# A Minibinder on the Strands and Loops of a VOC Domain

The binder covers a patch of strands and loops on a bacterial VOC domain-containing protein, where methionines and phenylalanines lie among charged side chains.

Target sequence: MNFTPSGLNHITIRVNRIDASKEFYGDILGFEVIRTMGQSMAVYDIGGGDTMVIVEAETSYDPTSRDFRVDHFGFYVDSAKKIDELAKYFREKEVTIMSGPANRKKGRFLFIADPDGNMIEFMFEEE

Starting binder, with three helices: VSPEQARLDRIAARRAEATFRRVAKAKGASDQEIENIVQSMKSAGLSGYQIGRLFRATTEWYRRN

A model of the two together, with the target as the first chain:
């Protein structure tokens, strides 16, 4: 069987404190909440018909752990200027910037950390 | 993390940087682009482990692009 997926529909991540992650993804990053399920799950719109799901972990996870199964994930933005605006905004909000902003080829990138130590990339790339 | 692990992390980060420089150059990055990226990863607050992660992630980006 030949299988070619049409895209990535969603990711689900486990988080230590759902309220901290709702503040980060919903308020600081500004993702639109699509739905919540009780106090332990939230679903966010991340564009393109795709979603990001956060689920409160049953057992606390050490955010400094090296036991990552997913190294990082990233989001497109529509201009290099937007990357610089995000970097300025993240500094004001005291979000950890791990790397950037910097150019790579004809694009620009930025890496940040979320409250659980997830590495998140924002990128602009010319087509 | 123990002092020994921190030392090993710094060694791994230096190796990851060397690989990044080689791959990015082979993919057409200018010396200035490479230096700007390297400097963007040398924040005062990052561990050698985190720096290594960043170099590996960016190297993989160049390999794919």
């Amino acid at each position: 069987m030949n299988f070619t997926p049409s895209g990535l529909n969603h990711i689900t991540i486990r988080v230590n404190r759902i309220d901290a992650s709702k503040e980060f993804y919903g308020d600081i990053l500004g993702f639109e909440v699509i739905r919540t399920m009780g106090q332990s799950m939230a679903v966010y719109d991340i564009g393109g018909g795709d979603t990001m799901v956060i689920v409160e972990a049953e057992t606390s996870y050490d955010p400094t752990s090296r036991d990552f199964r997913v190294d990082h994930f990233g989001f497109y933005v529509d201009s290099a200027k937007k990357i610089d605006e995000l970097a300025k905004y993240f500094r004001e909000k005291e979000v950890t910037i791990m790397s950037g902003p910097a150019n790579r080829k004809k694009g620009r990138f930025l890496f940040i950390a979320d409250p659980d130590g997830n590495m998140i990339e924002f990128m602009f790339e010319e087509e | 993390v123990s002092p020994e692990q921190a030392r090993l992390d710094r060694i791994a980060a230096r190796r990851a940087e060397a690989t990044f420089r080689r791959v990015a150059k082979a993919k057409g990055a200018s010396d200035q682009e490479i230096e700007n990226i390297v400097q963007s990863m040398k924040s005062a607050g990052l561990s050698g482990y985190q720096i290594g992660r960043l170099f590996r992630a960016t190297t993989e980006w160049y390999r794919r692009n």

All structures and binding changes described here are computational predictions rather than observations. Each variant is made from, and compared with, the incumbent, the best design so far. Residues cited with numbers up to 65 are the binder's, and higher numbers are the target's.

## Helix 3 and its neighbours

With p.Trp61Tyr, predicted affinity holds steady, and the starting design remains the incumbent. Like the tryptophan in helix 3, tyrosine rests against target Arg104, Lys105 and Glu125 and hydrogen-bonds to Glu125. It also reaches Met123, without evident benefit.

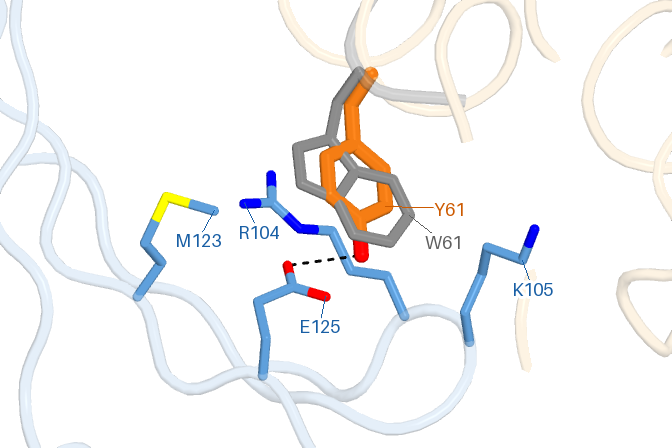
Substitution p.Trp61Tyr, old side chain gray and new orange, with target Arg104, Lys105, Met123 and Glu125 in blue. In every panel, a dashed line is a polar contact in that particular model; the text counts only contacts that most of the models share.

Predicted affinity falls with p.Arg53Val. The arginine, also in helix 3, lies against target Phe68 and Met119 and holds Asp71 through a salt bridge and a hydrogen bond to its backbone. Valine touches Asp71, His72 and Met119 but makes neither polar interaction, which probably explains the loss.

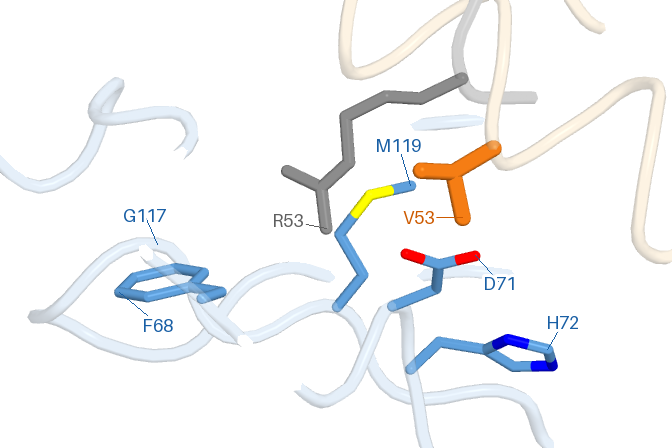
Substitution p.Arg53Val beside target Phe68, Asp71, His72 and Met119.

In helix 2, p.Ile37Asp makes predicted affinity fall sharply. Isoleucine nestles against target Arg104 and Phe109, whereas the variant cannot be placed reliably on the target. A charged carboxylate is presumably costly to bury there.

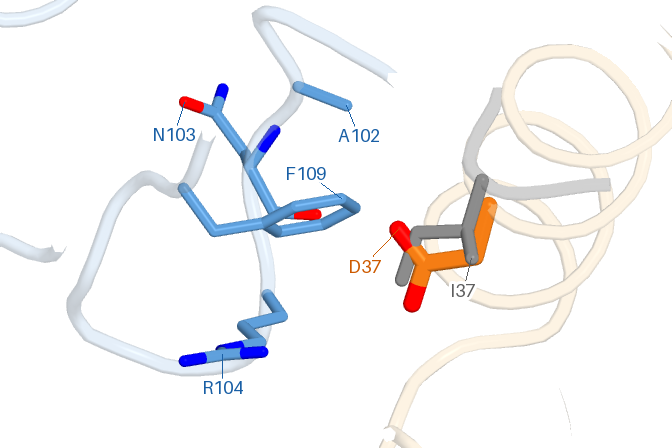
Substitution p.Ile37Asp near target Arg104 and Phe109.

At the binder's C terminus, p.Asn65Ile makes predicted affinity rise and becomes the incumbent. Asparagine's backbone hydrogen bond to target Lys105 gives way to packing against Lys105 and Lys106, whose long hydrocarbon stems may suit isoleucine. Binder Trp61 also trades its Glu125 hydrogen bond for one to the Lys105 backbone.

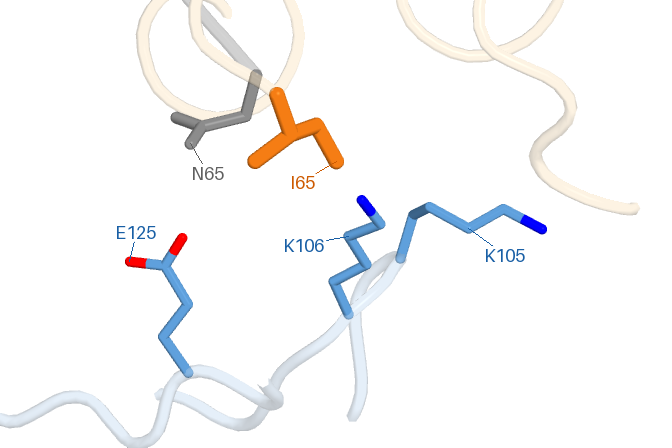
Substitution p.Asn65Ile with target Lys105, Lys106 and Glu125.

For p.Leu54Tyr, the fall in predicted affinity is steep. From helix 3, leucine fits among target Met98, Ser99, Phe111 and Met119. No dependable complex emerges with tyrosine, suggesting that its ring is too bulky for this largely nonpolar site.

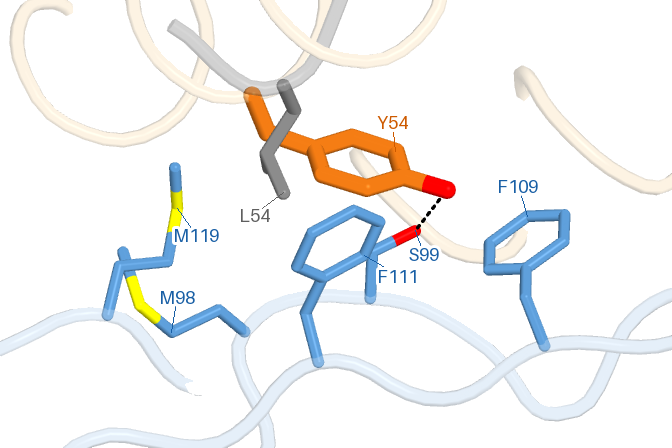
Substitution p.Leu54Tyr among target Met98, Ser99, Phe111 and Met119.

## The loops around target Arg66 and Lys105

Predicted affinity rises with p.Tyr49Phe, which is carried forward. Removing the hydroxyl from this helix 3 residue costs a hydrogen bond to the backbone of target Arg66, but the ring now lies against Phe68 as well as Arg66. Binder Arg53 also regains contact with Phe68, so better packing seems to outweigh the lost bond.

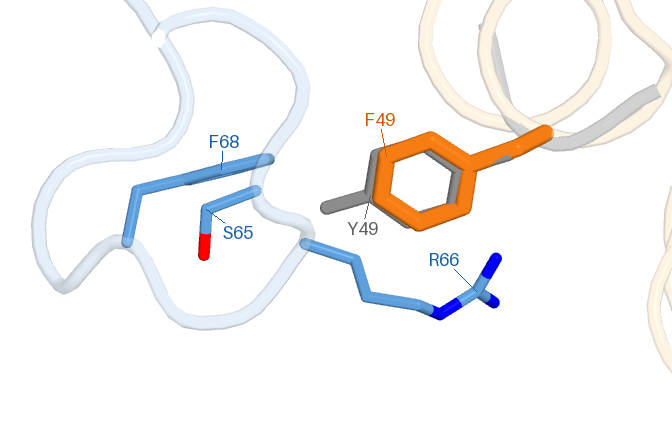
Substitution p.Tyr49Phe beside target Arg66 and Phe68.

The pair p.Lys27Arg/p.Ile65Asn leaves predicted affinity about level and is not kept. In helix 1, Lys27 only grazes target Lys105, while Arg27 makes a backbone hydrogen bond to it but brings like charges close. Position 65 reverts from packing to hydrogen bonding. Since isoleucine was favored earlier, the substitutions may offset each other.

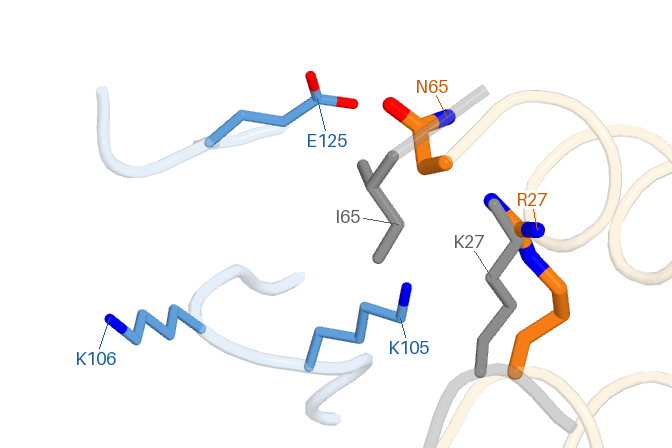
Substitutions p.Lys27Arg/p.Ile65Asn with target Lys105, Lys106 and Glu125.

## The surface around target Met98 and Met119

With p.Leu54Phe, predicted affinity falls a long way. The ring keeps target Ser99 and Phe111 and reaches Phe109, but loses Met98 and Met119. Both aromatic replacements fare badly, which points to shape, more than tyrosine's hydroxyl, as the difficulty.

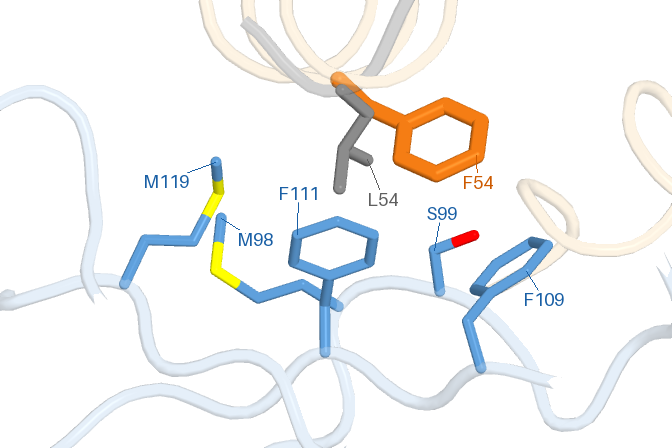
Substitution p.Leu54Phe among target Met98, Phe109, Phe111 and Met119.

A large fall in predicted affinity follows p.Arg53Tyr. Tyrosine cannot reproduce arginine's salt bridge with target Asp71, and its rigid ring may fit poorly. The variant's placement is too uncertain to reveal new contacts.

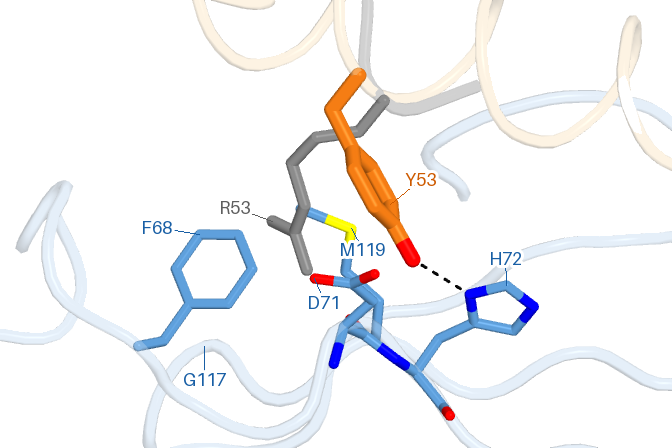
Substitution p.Arg53Tyr near target Phe68, Asp71 and Met119.

Predicted affinity falls with p.Ser40Gly/p.Met41Ser in helix 2. Glycine loses Ser40's hydrogen bonding to target Ser99, while Ser41 gains a bond to Ser99 in place of methionine's light contact with it and Phe109. Glycine may also loosen the helix, but the two substitutions' effects cannot be separated.

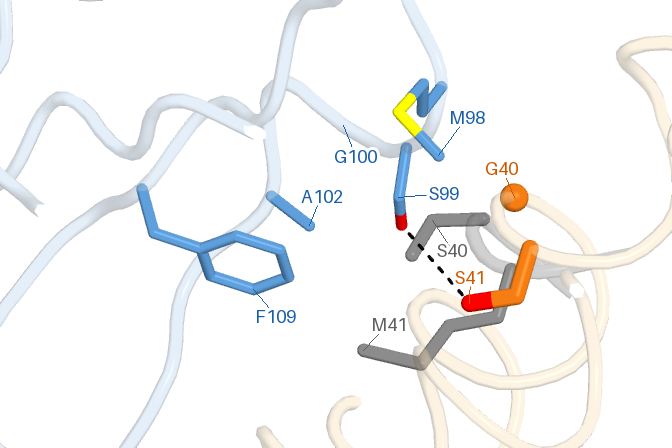
Substitutions p.Ser40Gly/p.Met41Ser beside target Met98, Ser99 and Phe109.

When helix 3 carries p.Gln50Arg, predicted affinity falls. Glutamine and arginine both lean on target Met98, and although binder Trp61 switches hydrogen-bond partners, the contacts offer no clear explanation.

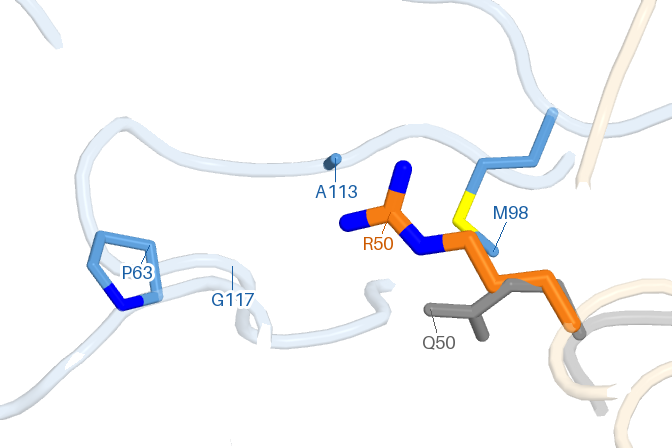
Substitution p.Gln50Arg with target Met98, Ala113 and Gly117.

The variant p.Arg53Met shows a fall in predicted affinity. Methionine reaches target Asp71 and Met119, but without arginine's salt bridge or hydrogen bond. Taken with valine and tyrosine, it suggests that packing alone cannot replace the polar grip on Asp71.

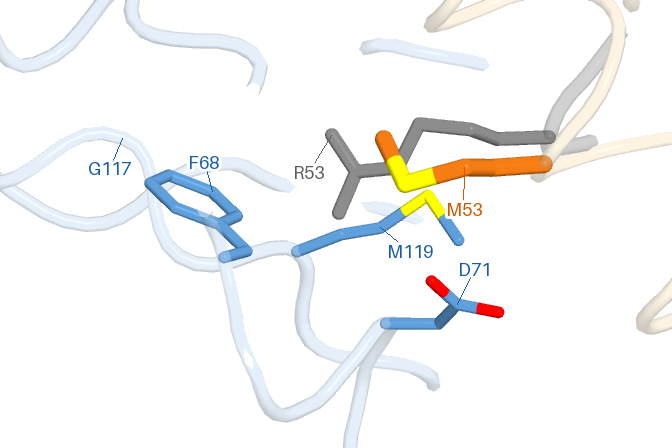
Substitution p.Arg53Met near target Phe68, Asp71 and Met119.

## The binder's loops and adjoining helices

Predicted affinity falls for p.Ser30Pro/p.Phe49Tyr. Loop position 30 makes no lasting target contact with either residue. Tyr49 recovers its bond to the target Arg66 backbone and gives up Phe68. That reverses an earlier gain and plausibly accounts for the result, though proline may contribute.

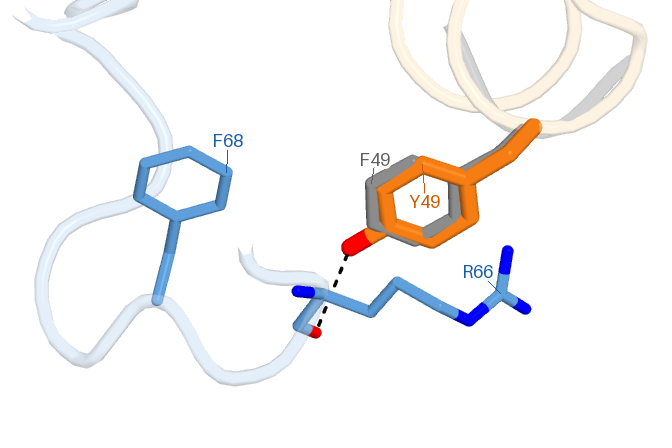
Substitution p.Phe49Tyr beside target Arg66 and Phe68.

At the end of helix 3, p.Tyr62Arg/p.Arg64Leu makes predicted affinity fall heavily. Tyr62 lies along target Arg104 and Lys105 and bonds to the Lys105 backbone, whereas Arg62 merely brushes Glu125. Leu64 forfeits arginine's salt bridge with Glu125 and finds no stable partner. Either loss, or both, could be responsible.

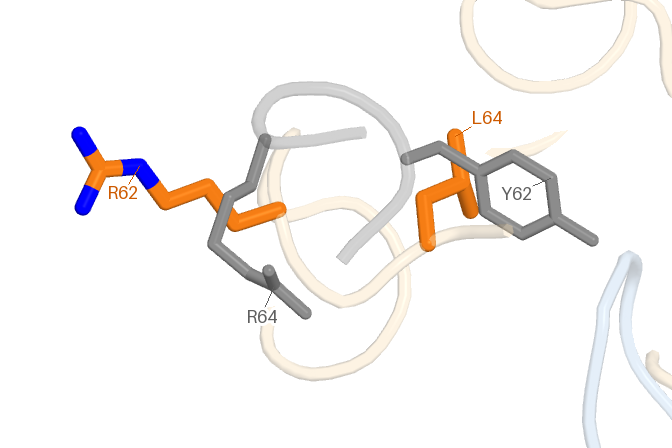
Substitutions p.Tyr62Arg/p.Arg64Leu, with the old binder superimposed on the new pose.

With p.Ala44Asn/p.Thr58Ile, predicted affinity rises, giving a new incumbent. Both original residues scarcely reach the target. Asn44, in a loop, now hydrogen-bonds to the backbone of target Met98, and Ile58, in helix 3, settles against Arg104 and Phe109. Each appears to occupy underused surface, though neither can be credited alone. Binder Arg64 loses its Glu125 salt bridge, which therefore seems dispensable.

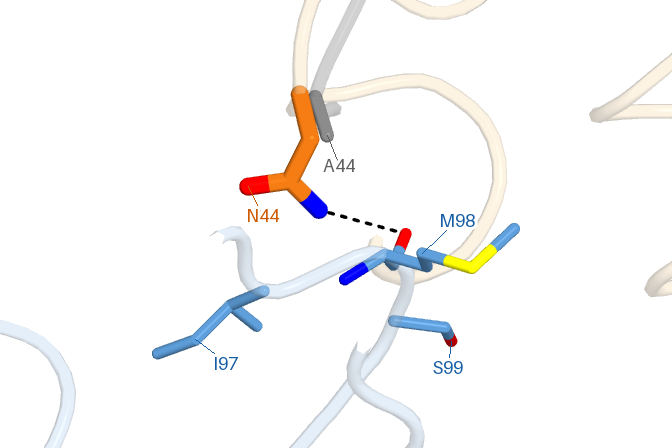
Substitution p.Ala44Asn with target Ile97, Met98 and Ser99.

## Beside target Arg66 and Arg104

Predicted affinity falls with p.Phe49Asp. Aspartate still touches target Arg66, but forms no salt bridge despite the opposite charge, and contact with Phe68 disappears. As with tyrosine, losing Phe68 is a likely cost.

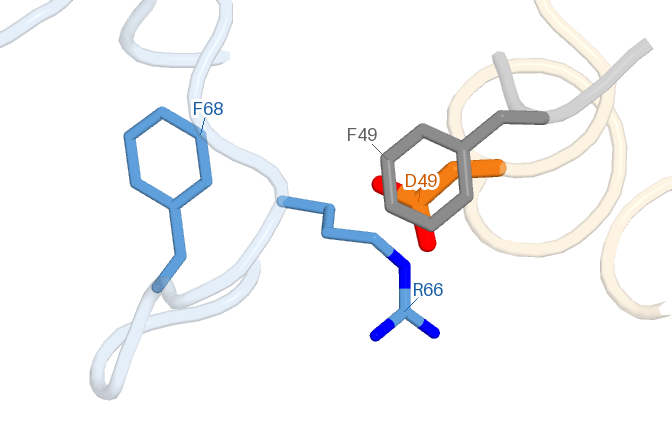
Substitution p.Phe49Asp near target Arg66 and Phe68.

The substitution p.Ile37Lys brings a steep fall in predicted affinity. Where isoleucine sits against target Arg104 and Phe109, lysine yields no trustworthy arrangement. Repulsion by Arg104 is possible, but aspartate's similar result suggests that losing the nonpolar fit matters more.

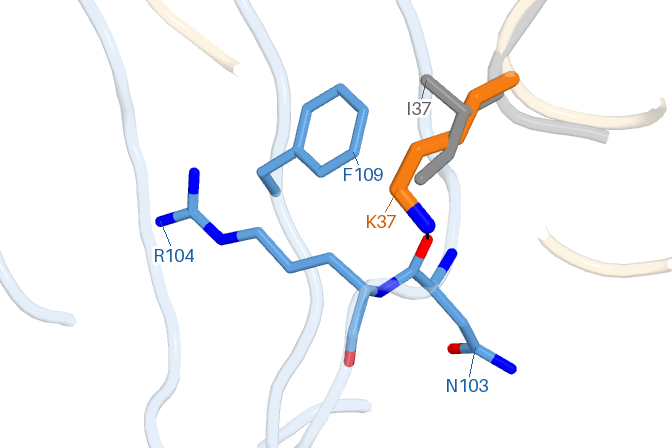
Substitution p.Ile37Lys beside target Asn103, Arg104 and Phe109.

In helix 1, p.Asp9Leu causes predicted affinity to fall. A salt bridge with target Arg66 becomes simple packing, and binder Gln5 loses touch with that arginine. Charge pairing appears to be worth more here than nonpolar contact.

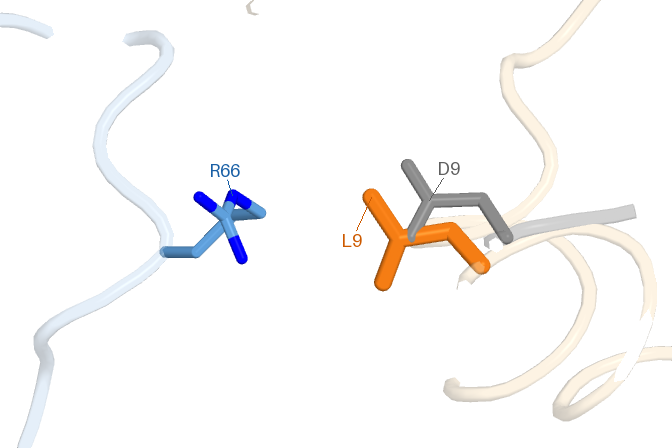
Substitution p.Asp9Leu with target Arg66.

## The whole interface

The best design carries p.Ala44Asn/p.Tyr49Phe/p.Thr58Ile/p.Asn65Ile. Its predicted affinity is far above that of the start, and its interface is modelled with confidence.

Final sequence: VSPEQARLDRIAARRAEATFRRVAKAKGASDQEIENIVQSMKSNGLSGFQIGRLFRAITEWYRRI

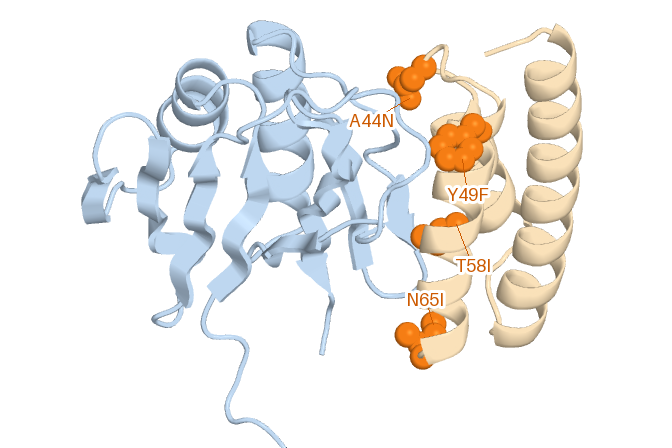
The final complex, target pale blue and binder pale orange, with side chains that differ from the start as orange spheres.

The predictions favor branched aliphatic residues over the target's strands: Ile37 against Arg104 and Phe109, and Leu54 among Met98, Phe111 and Met119. On the target's loops, they favor Phe49 against Arg66 and Phe68, and Ile65 against Lys105. Asn44 and Ile58 are favored as a pair.

The preferred polar anchors are Arg53 for target Asp71 and Asp9 for target Arg66. Position 61 accepts tryptophan or tyrosine, both aromatic hydrogen-bond donors. Gln50 is preferred to arginine, and Ser40 and Tyr62 seem worth retaining, though each was changed only alongside another residue.

The predictions weigh most heavily against a charge at 37, an aromatic ring at 54, tyrosine at 53, and Arg62 combined with Leu64.